# Teaching an antibody to fit a glutathione transferase

The target is glutathione transferase from Acrobeloides nanus, though the sequence shown may be only one domain of it: MILGLAGQDDFESAYLDSIADAQKDFYLEVEPYYCACGYGEGDKEKFHKDLFTPAAKRHLPIIEKMLKQSGYGFYAPGGLSWVDFFMAEQTHTFSGFDPETYKQYPEILKHKERVYNLPQLKDYIKSRKQTPT

The starting binder is an antibody Fv with a heavy chain (HC) and a light chain (LC), each numbered sequentially from its own first residue: VH: QVQLQESGPGLVEPSGTLSLTCAVSGGSSDDIKYMTWVRQTPGTGLEWIGEIVGEILELYNPSLKSRVTISVDKSKNQFSLKLSSVIAADTAAYYCARINLLHYSFDYWGQGTLVTVSS VL: DIQMTQSPSSLSASVGDRVSITCRASQNIHNFLNWYQQKPGKAPKLLINAASTLESGVPSRVSGSGSGTDFTLTISSLQSEDFATYYCQQGYGTTTTFGQGTKVEIK

Predicted complex (target, then binder):
């Protein structure tokens, strides 16, 4: 079967949007920490303690559950989708900033490693540089 | 095309430390970041010991976790296992293998090395 | 921990026979099921990943099927090189587990 769940594409699209939105919400809560780590702006240790650690404890279990619910090692039940590249890039960035927190979420880390070892990543990176987001 | 070769002492005294090295060659320089140890005891099947996945993730079989250390030496392309406080039940063939991340299969294996725990 | 139960533990067969080995997972593992062949004195060899995808160089007489909790490895016409022990393995959980093995012996 070339199409796994063709009649469920609209449901999958909405589900994938909700995953991306969950990650964007997490990013927005911790943006000062991101800026401290990436650009040297502000008090990194304070933002880690006050923003990142509590937000990660709330958001990452939810994100890991979304990943596990797909059952295929990607966020979409039908396999690799655009949200996988988005989520993997986010995981790569934040796990670089705080590896000890991300070690507690092995499925999220396994997903990033899985995506980063795909030949399709090269095509996605070129495609993303050509889009506004 | 990746080649894996285990080495280390074949005999270890009880309460000592089992120490093995897996030499990785012939593949990508990134292969060393996706490696596992599996053992096979006489008369039983295969038992996963632990693994390294990427730069930061290390996972261990809970039954062995208190006694096991897995490490990588990237400059020597070596993947290593230490198992402390060994007992007779740790007598086994020990294999290293490469992890294929898509469905978490082990697609290349070393030839294995038998380690006997005996006084 | 996800337990993997293989059936049968052993079987005897002749060249040309069709044989099937089953593997049951204690919970849904979707298609994260891999099959290995091991000959005496040798390391396991990966035959099938993702329940049904053959590894390169594996003959087409070998096939895998199933999803969820129930999986089958089938050899449609047994050859002399197929006499070995076969293991299933789940790659879904945080910890990896293997079935206990199925020995396929010449009759």
């Amino acid at each position: 079967m070339i199409l796994g769940l063709a009649g469920q594409d609209d449901f999958e699209s909405a589900y994938l949007d909700s995953i991306a939105d969950a990650q964007k919400d997490f990013y927005l809560e911790v943006e000062p920490y991101y800026c401290a780590c990436g650009y040297g702006e502000g008090d990194k240790e304070k933002f880690h303690k006050d923003l990142f650690t509590p937000a990660a404890k709330r958001h990452l279990p939810i994100i890991e559950k979304m990943l596990k619910q797909s059952g295929y090692g990607f966020y979409a039940p039908g396999g690799l989708s655009w949200v996988d590249f988005f989520m993997a890039e986010q995981t790569h960035t934040f796990s670089g900033f705080d590896p000890e927190t991300y070690k507690q979420y092995p499925e999220i880390l396994k997903h990033k490693e899985r995506v980063y070892n795909l030949p399709q990543l090269k095509d996605y990176i070129k495609s993303r540089k050509q889009t506004p987001t | 095309q990746v080649q894996l070769q285990e080495s280390g002492p074949g005999l270890v005294e009880p309460s000592g430390t089992l120490s093995l090295t897996c030499a990785v060659s012939g593949g990508s320089s990134d292969d060393i970041k996706y490696m596992t140890w599996v053992r096979q005891t006489p008369g039983t099947g295969l038992e996963w010991i632990g693994e390294i996945v990427g730069e930061i993730l290390e996972l261990y079989n809970p039954s062995l976790k208190s006694r096991v250390t897995i490490s990588v030496d990237k400059s020597k392309n070596q993947f290593s296992l230490k198992l402390s406080s060994v007992i007779a039940a740790d007598t086994a063939a020990y294999y290293c293998a490469r992890i294929n991340l898509l469905h978490y299969s082990f697609d290349y294996w070393g030839q294995g090395t038998l380690v006997t725990v005996s006084s | 921990d996800i337990q993997m139960t293989q059936s049968p533990s052993s079987l005897s067969a002749s060249v040309g026979d069709r044989v099937s080995i089953t593997c049951r997972a204690s919970q849904n593992i979707h298609n994260f099921l891999n099959w290995y062949q091991q000959k005496p004195g040798k390391a396991p060899k990966l035959l099938i990943n993702a329940a049904s995808t053959l590894e390169s160089g594996v003959p087409s007489r070998v096939s895998g099927s199933g999803s969820g909790t129930d999986f089958t490895l089938t050899i449609s016409s047994l050859q002399s090189e197929d006499f070995a022990t076969y293991y299933c393995q789940q790659g879904y959980g945080t910890t990896t587990t293997f079935g206990q093995g199925t020995k396929v012996e010449i009759k």

Every structure and every outcome described here is computed; none of it comes from a laboratory measurement.

## The second heavy-chain loop, CDR-H2

Trial 1 makes the change I to W at position 56 of HC, in CDR-H2. It is disfavored by the calculation, plainly though not drastically, and the baseline stays as it is. In the baseline, HC I56 rests against the target's P99 and L109. The modelled W56 still reaches P99 and adds K103, but it loses L109. Tryptophan is much larger than isoleucine, so a likely reason is that its bulk does not suit the space beside L109.

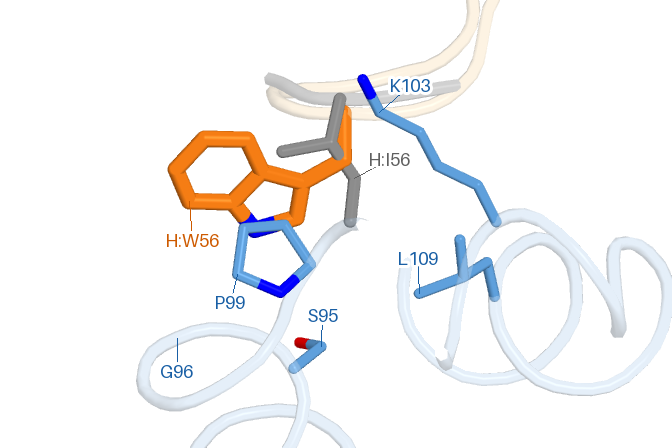
Close-up of I to W at HC position 56, with the old side chain in gray, the new one in orange and the target's S95, G96, P99, K103 and L109 in blue. Here and below, any dashes link polar atoms that lie close in one sampled model; the text follows the consensus of the predictions, so the two can differ.

Trial 2 moves one residue along CDR-H2, with the change L to Q at HC position 57. The predicted effect is strongly negative, so the change is dropped. HC L57 lies against P106, L109 and K110 of the target. With Q57 the modelling does not settle on a trustworthy placement of the binder, so there are no new contacts to compare. Glutamine is close to leucine in size but polar, which suggests that this position depends on a nonpolar side chain.

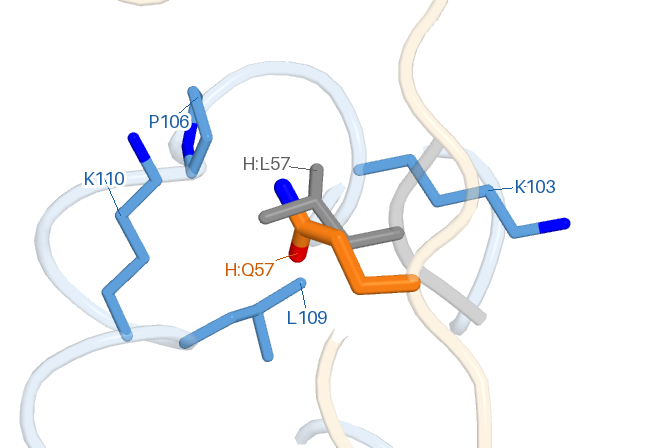
Close-up of L to Q at HC position 57, with the target's K103, P106, L109 and K110.

Trial 3 tests the change E to G at HC position 55, also in CDR-H2. The calculation disfavors it by a large margin, and the baseline is kept. HC E55 has only a slight contact with the target's E113, and the G55 variant again has no reliable modelled placement. So small a contact does not explain so large a loss. Glycine is unusually flexible, and one possibility is that it loosens the loop that holds its neighbors in place, but this is only an inference.

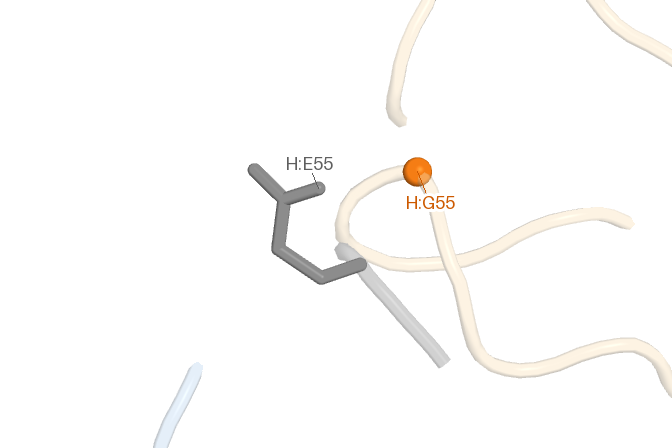
Close-up of E to G at HC position 55, where no target residue is close enough to be drawn.

Trial 4 turns to the glycine next door, with the change G to D at HC position 54. This too is strongly disfavored by the calculation and is not carried forward. HC G54 only grazes the target's E113, and the variant has no dependable modelled pose. Aspartate puts a side chain where glycine has none, and the added size is a plausible burden. Its negative charge near E113, which is also negative, may add to the problem, though this trial cannot separate the two.

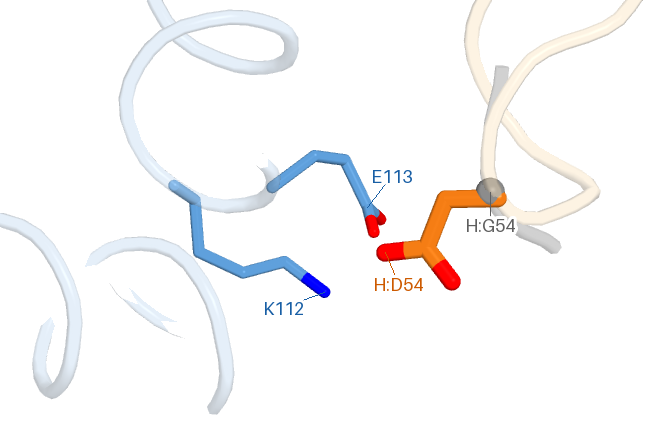
Close-up of G to D at HC position 54, with the variant laid onto the earlier design's pose and the target's K112 and E113 drawn.

## The light-chain edge and the third heavy-chain loop

Trial 5 makes the change N to A at position 31 of LC, in CDR-L1. The predicted effect is close to nil, and the baseline is unchanged. LC N31 sits against the target's Y72, while the smaller A31 keeps only a faint contact with G71. Losing most of this side chain costs almost nothing in the calculation, so the contact between LC N31 and Y72 probably contributes little.

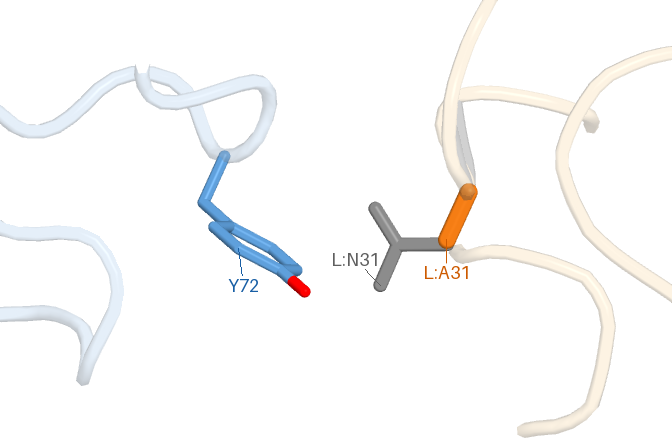
Close-up of N to A at LC position 31, with the target's Y72.

Trial 6 introduces the change Y to E at HC position 104, in CDR-H3. It is favored by the calculation, by a plain margin, and becomes the baseline. The original HC Y104 leans on the target's K110. In its place, E104 forms modelled salt bridges with both K110 and R114. Nearby, HC V53 gains contact with K110, while HC L101 loses N117. The likely reason is charge: a negative side chain suits a spot between two positive target residues.

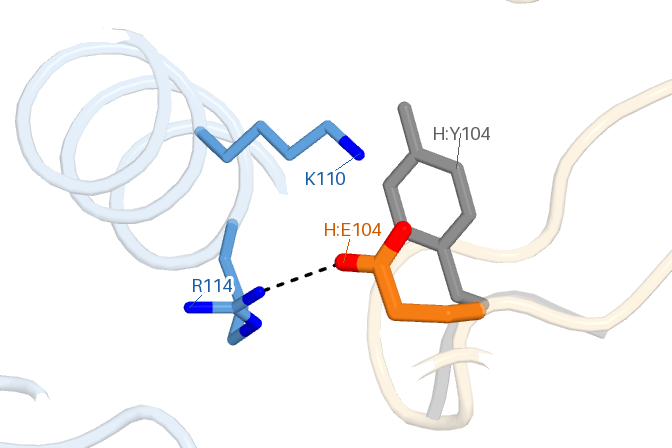
Close-up of Y to E at HC position 104, with the target's K110 and R114.

Trial 7 returns to CDR-H2 for the change L to I at HC position 59. The calculation finds it about even with the baseline, so it is not adopted. HC L59 sits against the target's P106, whereas I59 touches P106 and K110 only lightly. Other contacts shift as well: LC Y92 reaches G71 and LC T94 hydrogen-bonds to E107, while HC L102 leaves R114 and LC N31 leaves Y72. Leucine and isoleucine are similar in size and both nonpolar, which fits a small net effect.

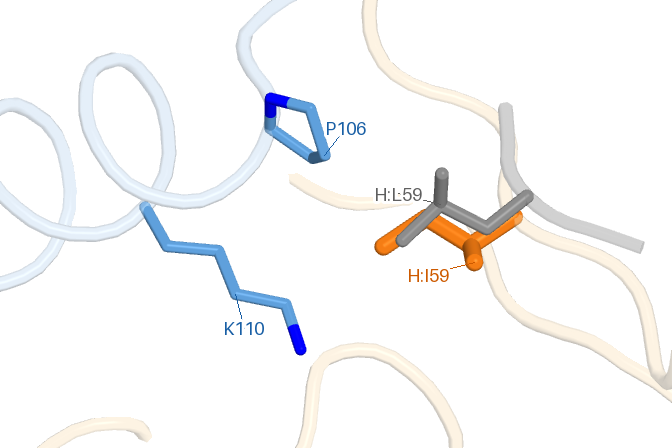
Close-up of L to I at HC position 59, with the target's P106 and K110.

Trial 8 makes the change G to A at LC position 93, in CDR-L3. Its predicted effect is neutral, and the baseline stands. LC G93 has only slight contact with the target's E107 and K110, and A93 has no lasting contact with the target at all. The added methyl group is small and nonpolar. It seems to find nothing to hold here, and it does no evident harm.

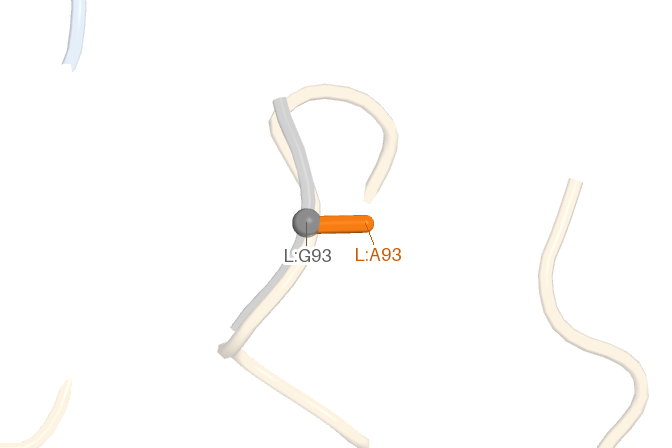
Close-up of G to A at LC position 93, where no target residue is close enough to be drawn.

Trial 9 goes back to CDR-H3, with the change L to I at HC position 102. The calculation neither favors nor disfavors it to any real degree, and the baseline keeps its leucine. HC L102 rests on the target's R114, while I102 turns to L118 instead. One nonpolar side chain replaces another of the same size, and one target contact is traded for another, which is consistent with an even result.

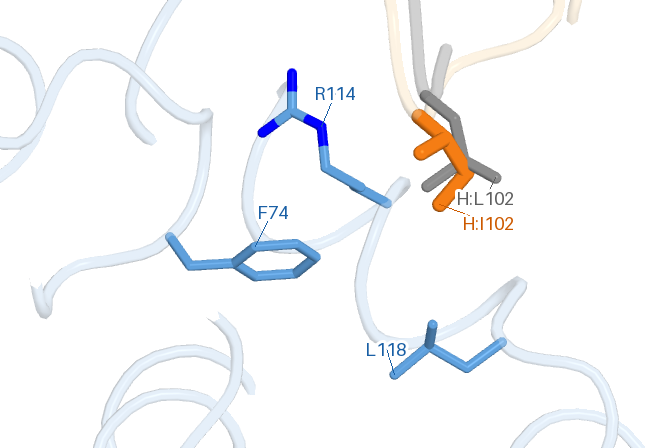
Close-up of L to I at HC position 102, with the target's F74, R114 and L118.

## Back to CDR-H2, then the light-chain loops

Trial 10 revisits HC position 56 in CDR-H2, this time with the change I to T. The change is plainly disfavored by the calculation and is set aside. In the current baseline, HC I56 lies against the target's P99, K103 and L109; T56 stays near all three but meets them only weakly. LC Y92 also loses its hydrogen bond to the backbone of K68, and HC L102 moves from R114 to L118. Threonine is smaller and more polar than isoleucine, so it probably fills this nonpolar contact less well.

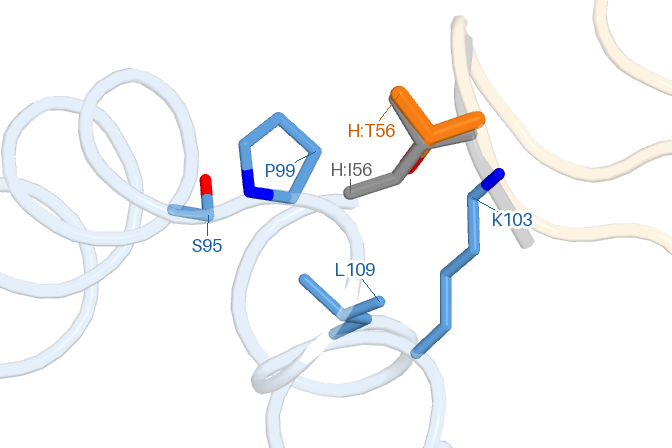
Close-up of I to T at HC position 56, with the target's S95, P99, K103 and L109.

Trial 11 brings the change G to R to LC position 93, in CDR-L3. The predicted effect is again about zero, and the baseline does not move. Where LC G93 only brushes the target's E107 and K110, the long R93 places its positive charge near K68, which is also positive. HC L102 loses its contact with R114. An arginine beside a lysine has no charge attraction to offer, which may be why the extra reach brings no predicted gain.

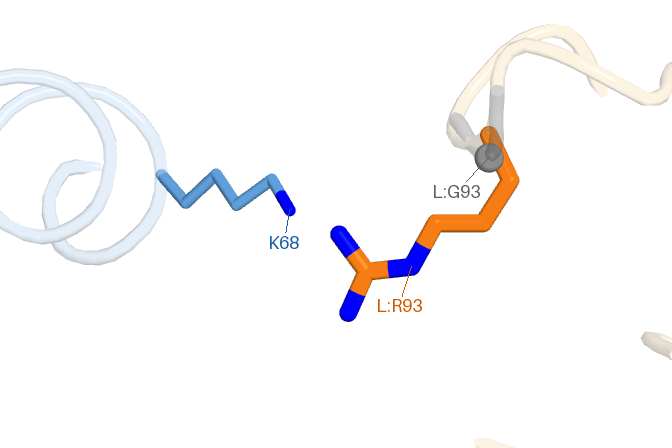
Close-up of G to R at LC position 93, with the target's K68.

Trial 12 makes the change F to W at LC position 32, in CDR-L1. The predicted effect is positive, by a plain margin, and the variant becomes the baseline. LC F32 rests against the target's Y72. W32 keeps that contact, adds G73, and its side chain hydrogen-bonds to the backbone of G71. LC H30 also comes into contact with Y72. Tryptophan is a larger aromatic that, unlike phenylalanine, can form a hydrogen bond, and both traits plausibly help here.

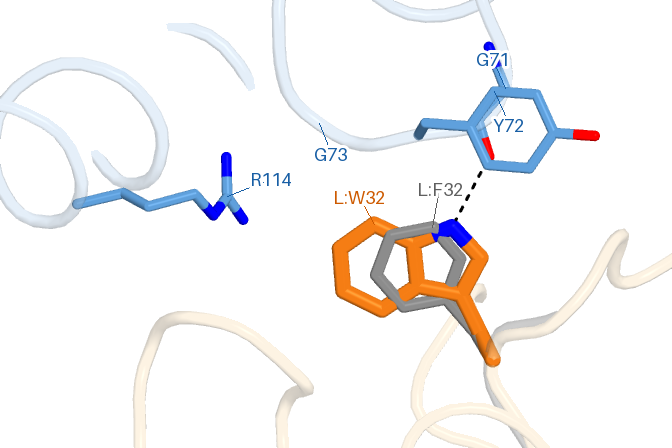
Close-up of F to W at LC position 32, with the target's G71, Y72, G73 and R114.

## CDR-H2 and CDR-H3, side by side

Trial 13 tests the change L to Y at HC position 57, in CDR-H2. It is strongly disfavored by the calculation, and the leucine remains. HC L57 touches the target's P106, L109 and K110. Y57 keeps L109 and picks up K103, but loses P106 and K110, while neighboring HC I56 loses K103. Tyrosine is bulkier than leucine and carries a polar hydroxyl group, so it is probably a poor match for a place that holds a compact, nonpolar side chain.

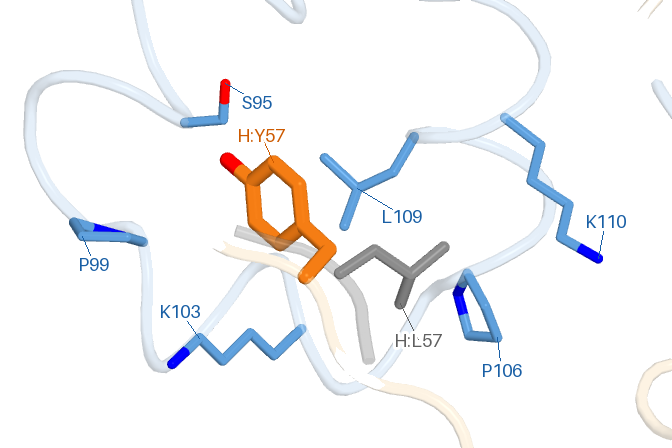
Close-up of L to Y at HC position 57, with the target's S95, P99, K103, P106, L109 and K110.

Trial 14 puts a large aromatic at the glycine position, with the change G to F at HC position 54. The predicted effect is strongly negative, and the baseline is retained. HC G54 has a slight contact with the target's E113, and F54 has no steady contact with the target. Around it, HC V53 loses K110 and HC L101 loses R114. Phenylalanine has no charge, so charge cannot be the reason here. Size is the simpler inference, and it also fits the earlier aspartate.

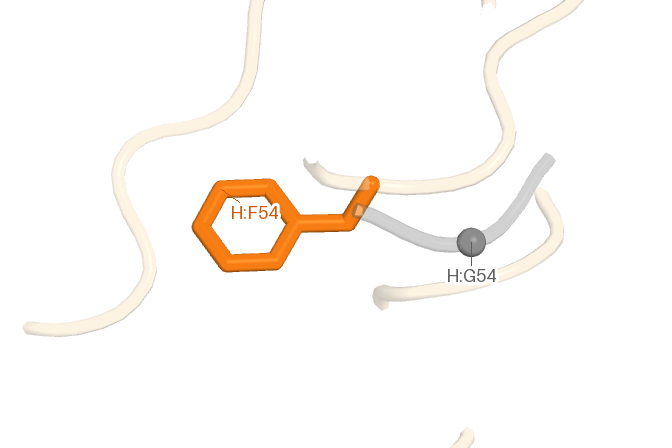
Close-up of G to F at HC position 54, with the old binder laid onto the new pose and no target residue close enough to be drawn.

Trial 15 makes the change I to D at HC position 56. The calculation disfavors it, again by a plain margin, and it is not carried forward. HC I56 spans the target's P99, K103 and L109, but D56 keeps only K103. LC H30 also loses Y72. Aspartate and lysine carry opposite charges, yet no salt bridge between them is modelled. The contact with P99 and L109 probably matters more here than a charge near K103.

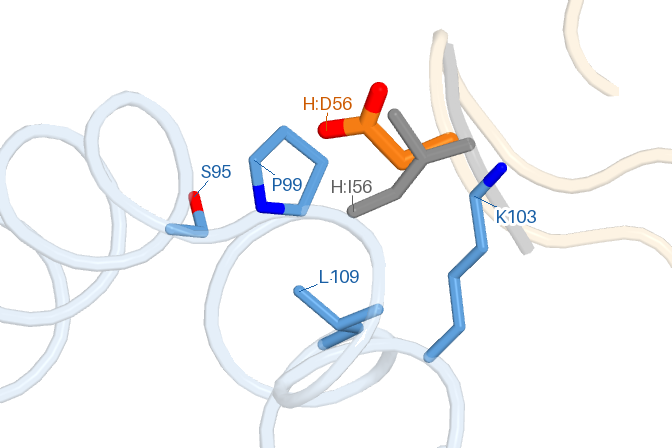
Close-up of I to D at HC position 56, with the target's S95, P99, K103 and L109.

Trial 16 examines the change V to N at HC position 53, in CDR-H2. The calculation puts it level with the baseline, which therefore stays. HC V53 sits against the target's K110 and E113, and the polar N53 meets both only lightly. The salt bridge from HC E104 to K110 disappears, but HC L101 gains N117, and LC T94 gains contact with P106 and a hydrogen bond to E107. These gains and losses may roughly cancel, though the contacts alone cannot prove it.

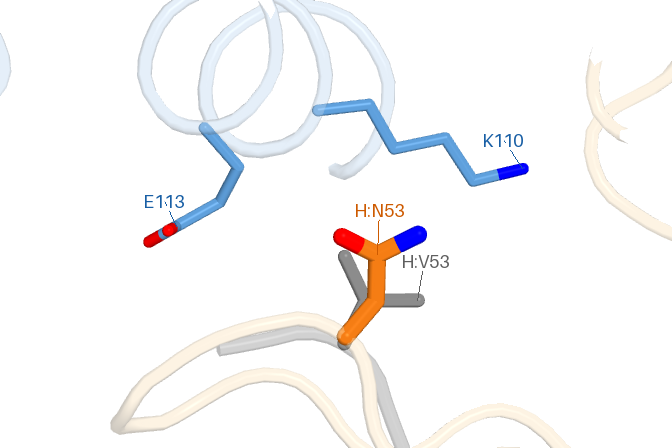
Close-up of V to N at HC position 53, with the target's K110 and E113.

Trial 17 makes the change L to I at HC position 101, in CDR-H3. It is favored by the calculation, plainly, and becomes the baseline. HC L101 touches the target's E113 and R114, and its backbone hydrogen-bonds to R114. I101 loses that hydrogen bond but keeps both side-chain contacts and adds N117, while HC L102 gains P119. Leucine and isoleucine differ in shape rather than size or polarity, so a better fit of shape is the likeliest reason.

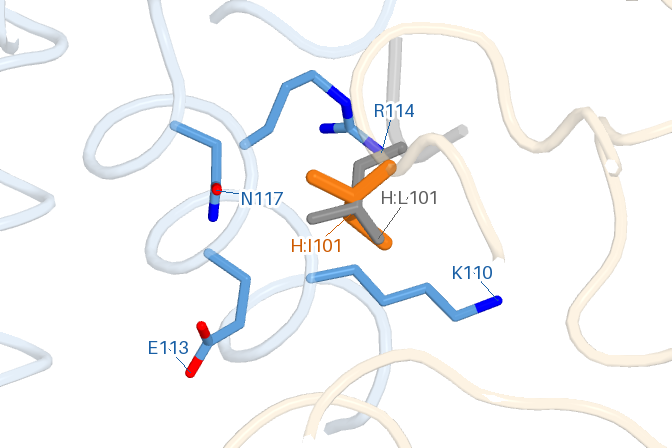
Close-up of L to I at HC position 101, with the target's K110, E113, R114 and N117.

The overall best design is therefore the start with three changes: Y to E at HC position 104, F to W at LC position 32, and L to I at HC position 101. Its predicted advantage over the start is large, and its modelled interface is confident. Its full sequence is: VH: QVQLQESGPGLVEPSGTLSLTCAVSGGSSDDIKYMTWVRQTPGTGLEWIGEIVGEILELYNPSLKSRVTISVDKSKNQFSLKLSSVIAADTAAYYCARINILHESFDYWGQGTLVTVSS VL: DIQMTQSPSSLSASVGDRVSITCRASQNIHNWLNWYQQKPGKAPKLLINAASTLESGVPSRVSGSGSGTDFTLTISSLQSEDFATYYCQQGYGTTTTFGQGTKVEIK

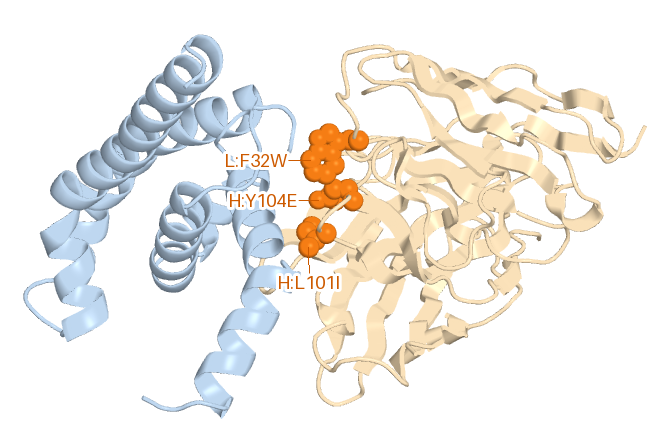
The whole final complex, with the target in pale blue, the binder in pale orange and the side chains that differ from the start shown as orange spheres.

## What this target wants from a binder

The predictions favor a nonpolar core in CDR-H2. HC position 57 needs leucine against the target's P106, L109 and K110; polar glutamine and bulky tyrosine both fare far worse. HC position 56 needs isoleucine against P99, K103 and L109, since larger, smaller polar and charged replacements all lose ground. The predictions also favor keeping glycine at HC position 54 and glutamate at HC position 55, although the contacts explain neither well.

Around that core, the target's positive K110 and R114 favor a negative side chain at HC position 104. HC position 101 favors isoleucine over leucine beside E113, R114 and N117. At LC position 32, a large aromatic that can also hydrogen-bond is favored next to G71, Y72 and G73.

Other positions look forgiving to the changes tried: HC 53, 59 and 102, and LC 31 and 93. HC Y34, which hydrogen-bonds to E113 and N117, and HC E51, which forms a salt bridge with K110, are part of the final modelled interface but were never varied, so their importance remains untested.

What the predictions advise against is polarity or excess bulk in the nonpolar core, any side chain at HC position 54, and the expectation that a new charge will help merely because a charged target residue is near.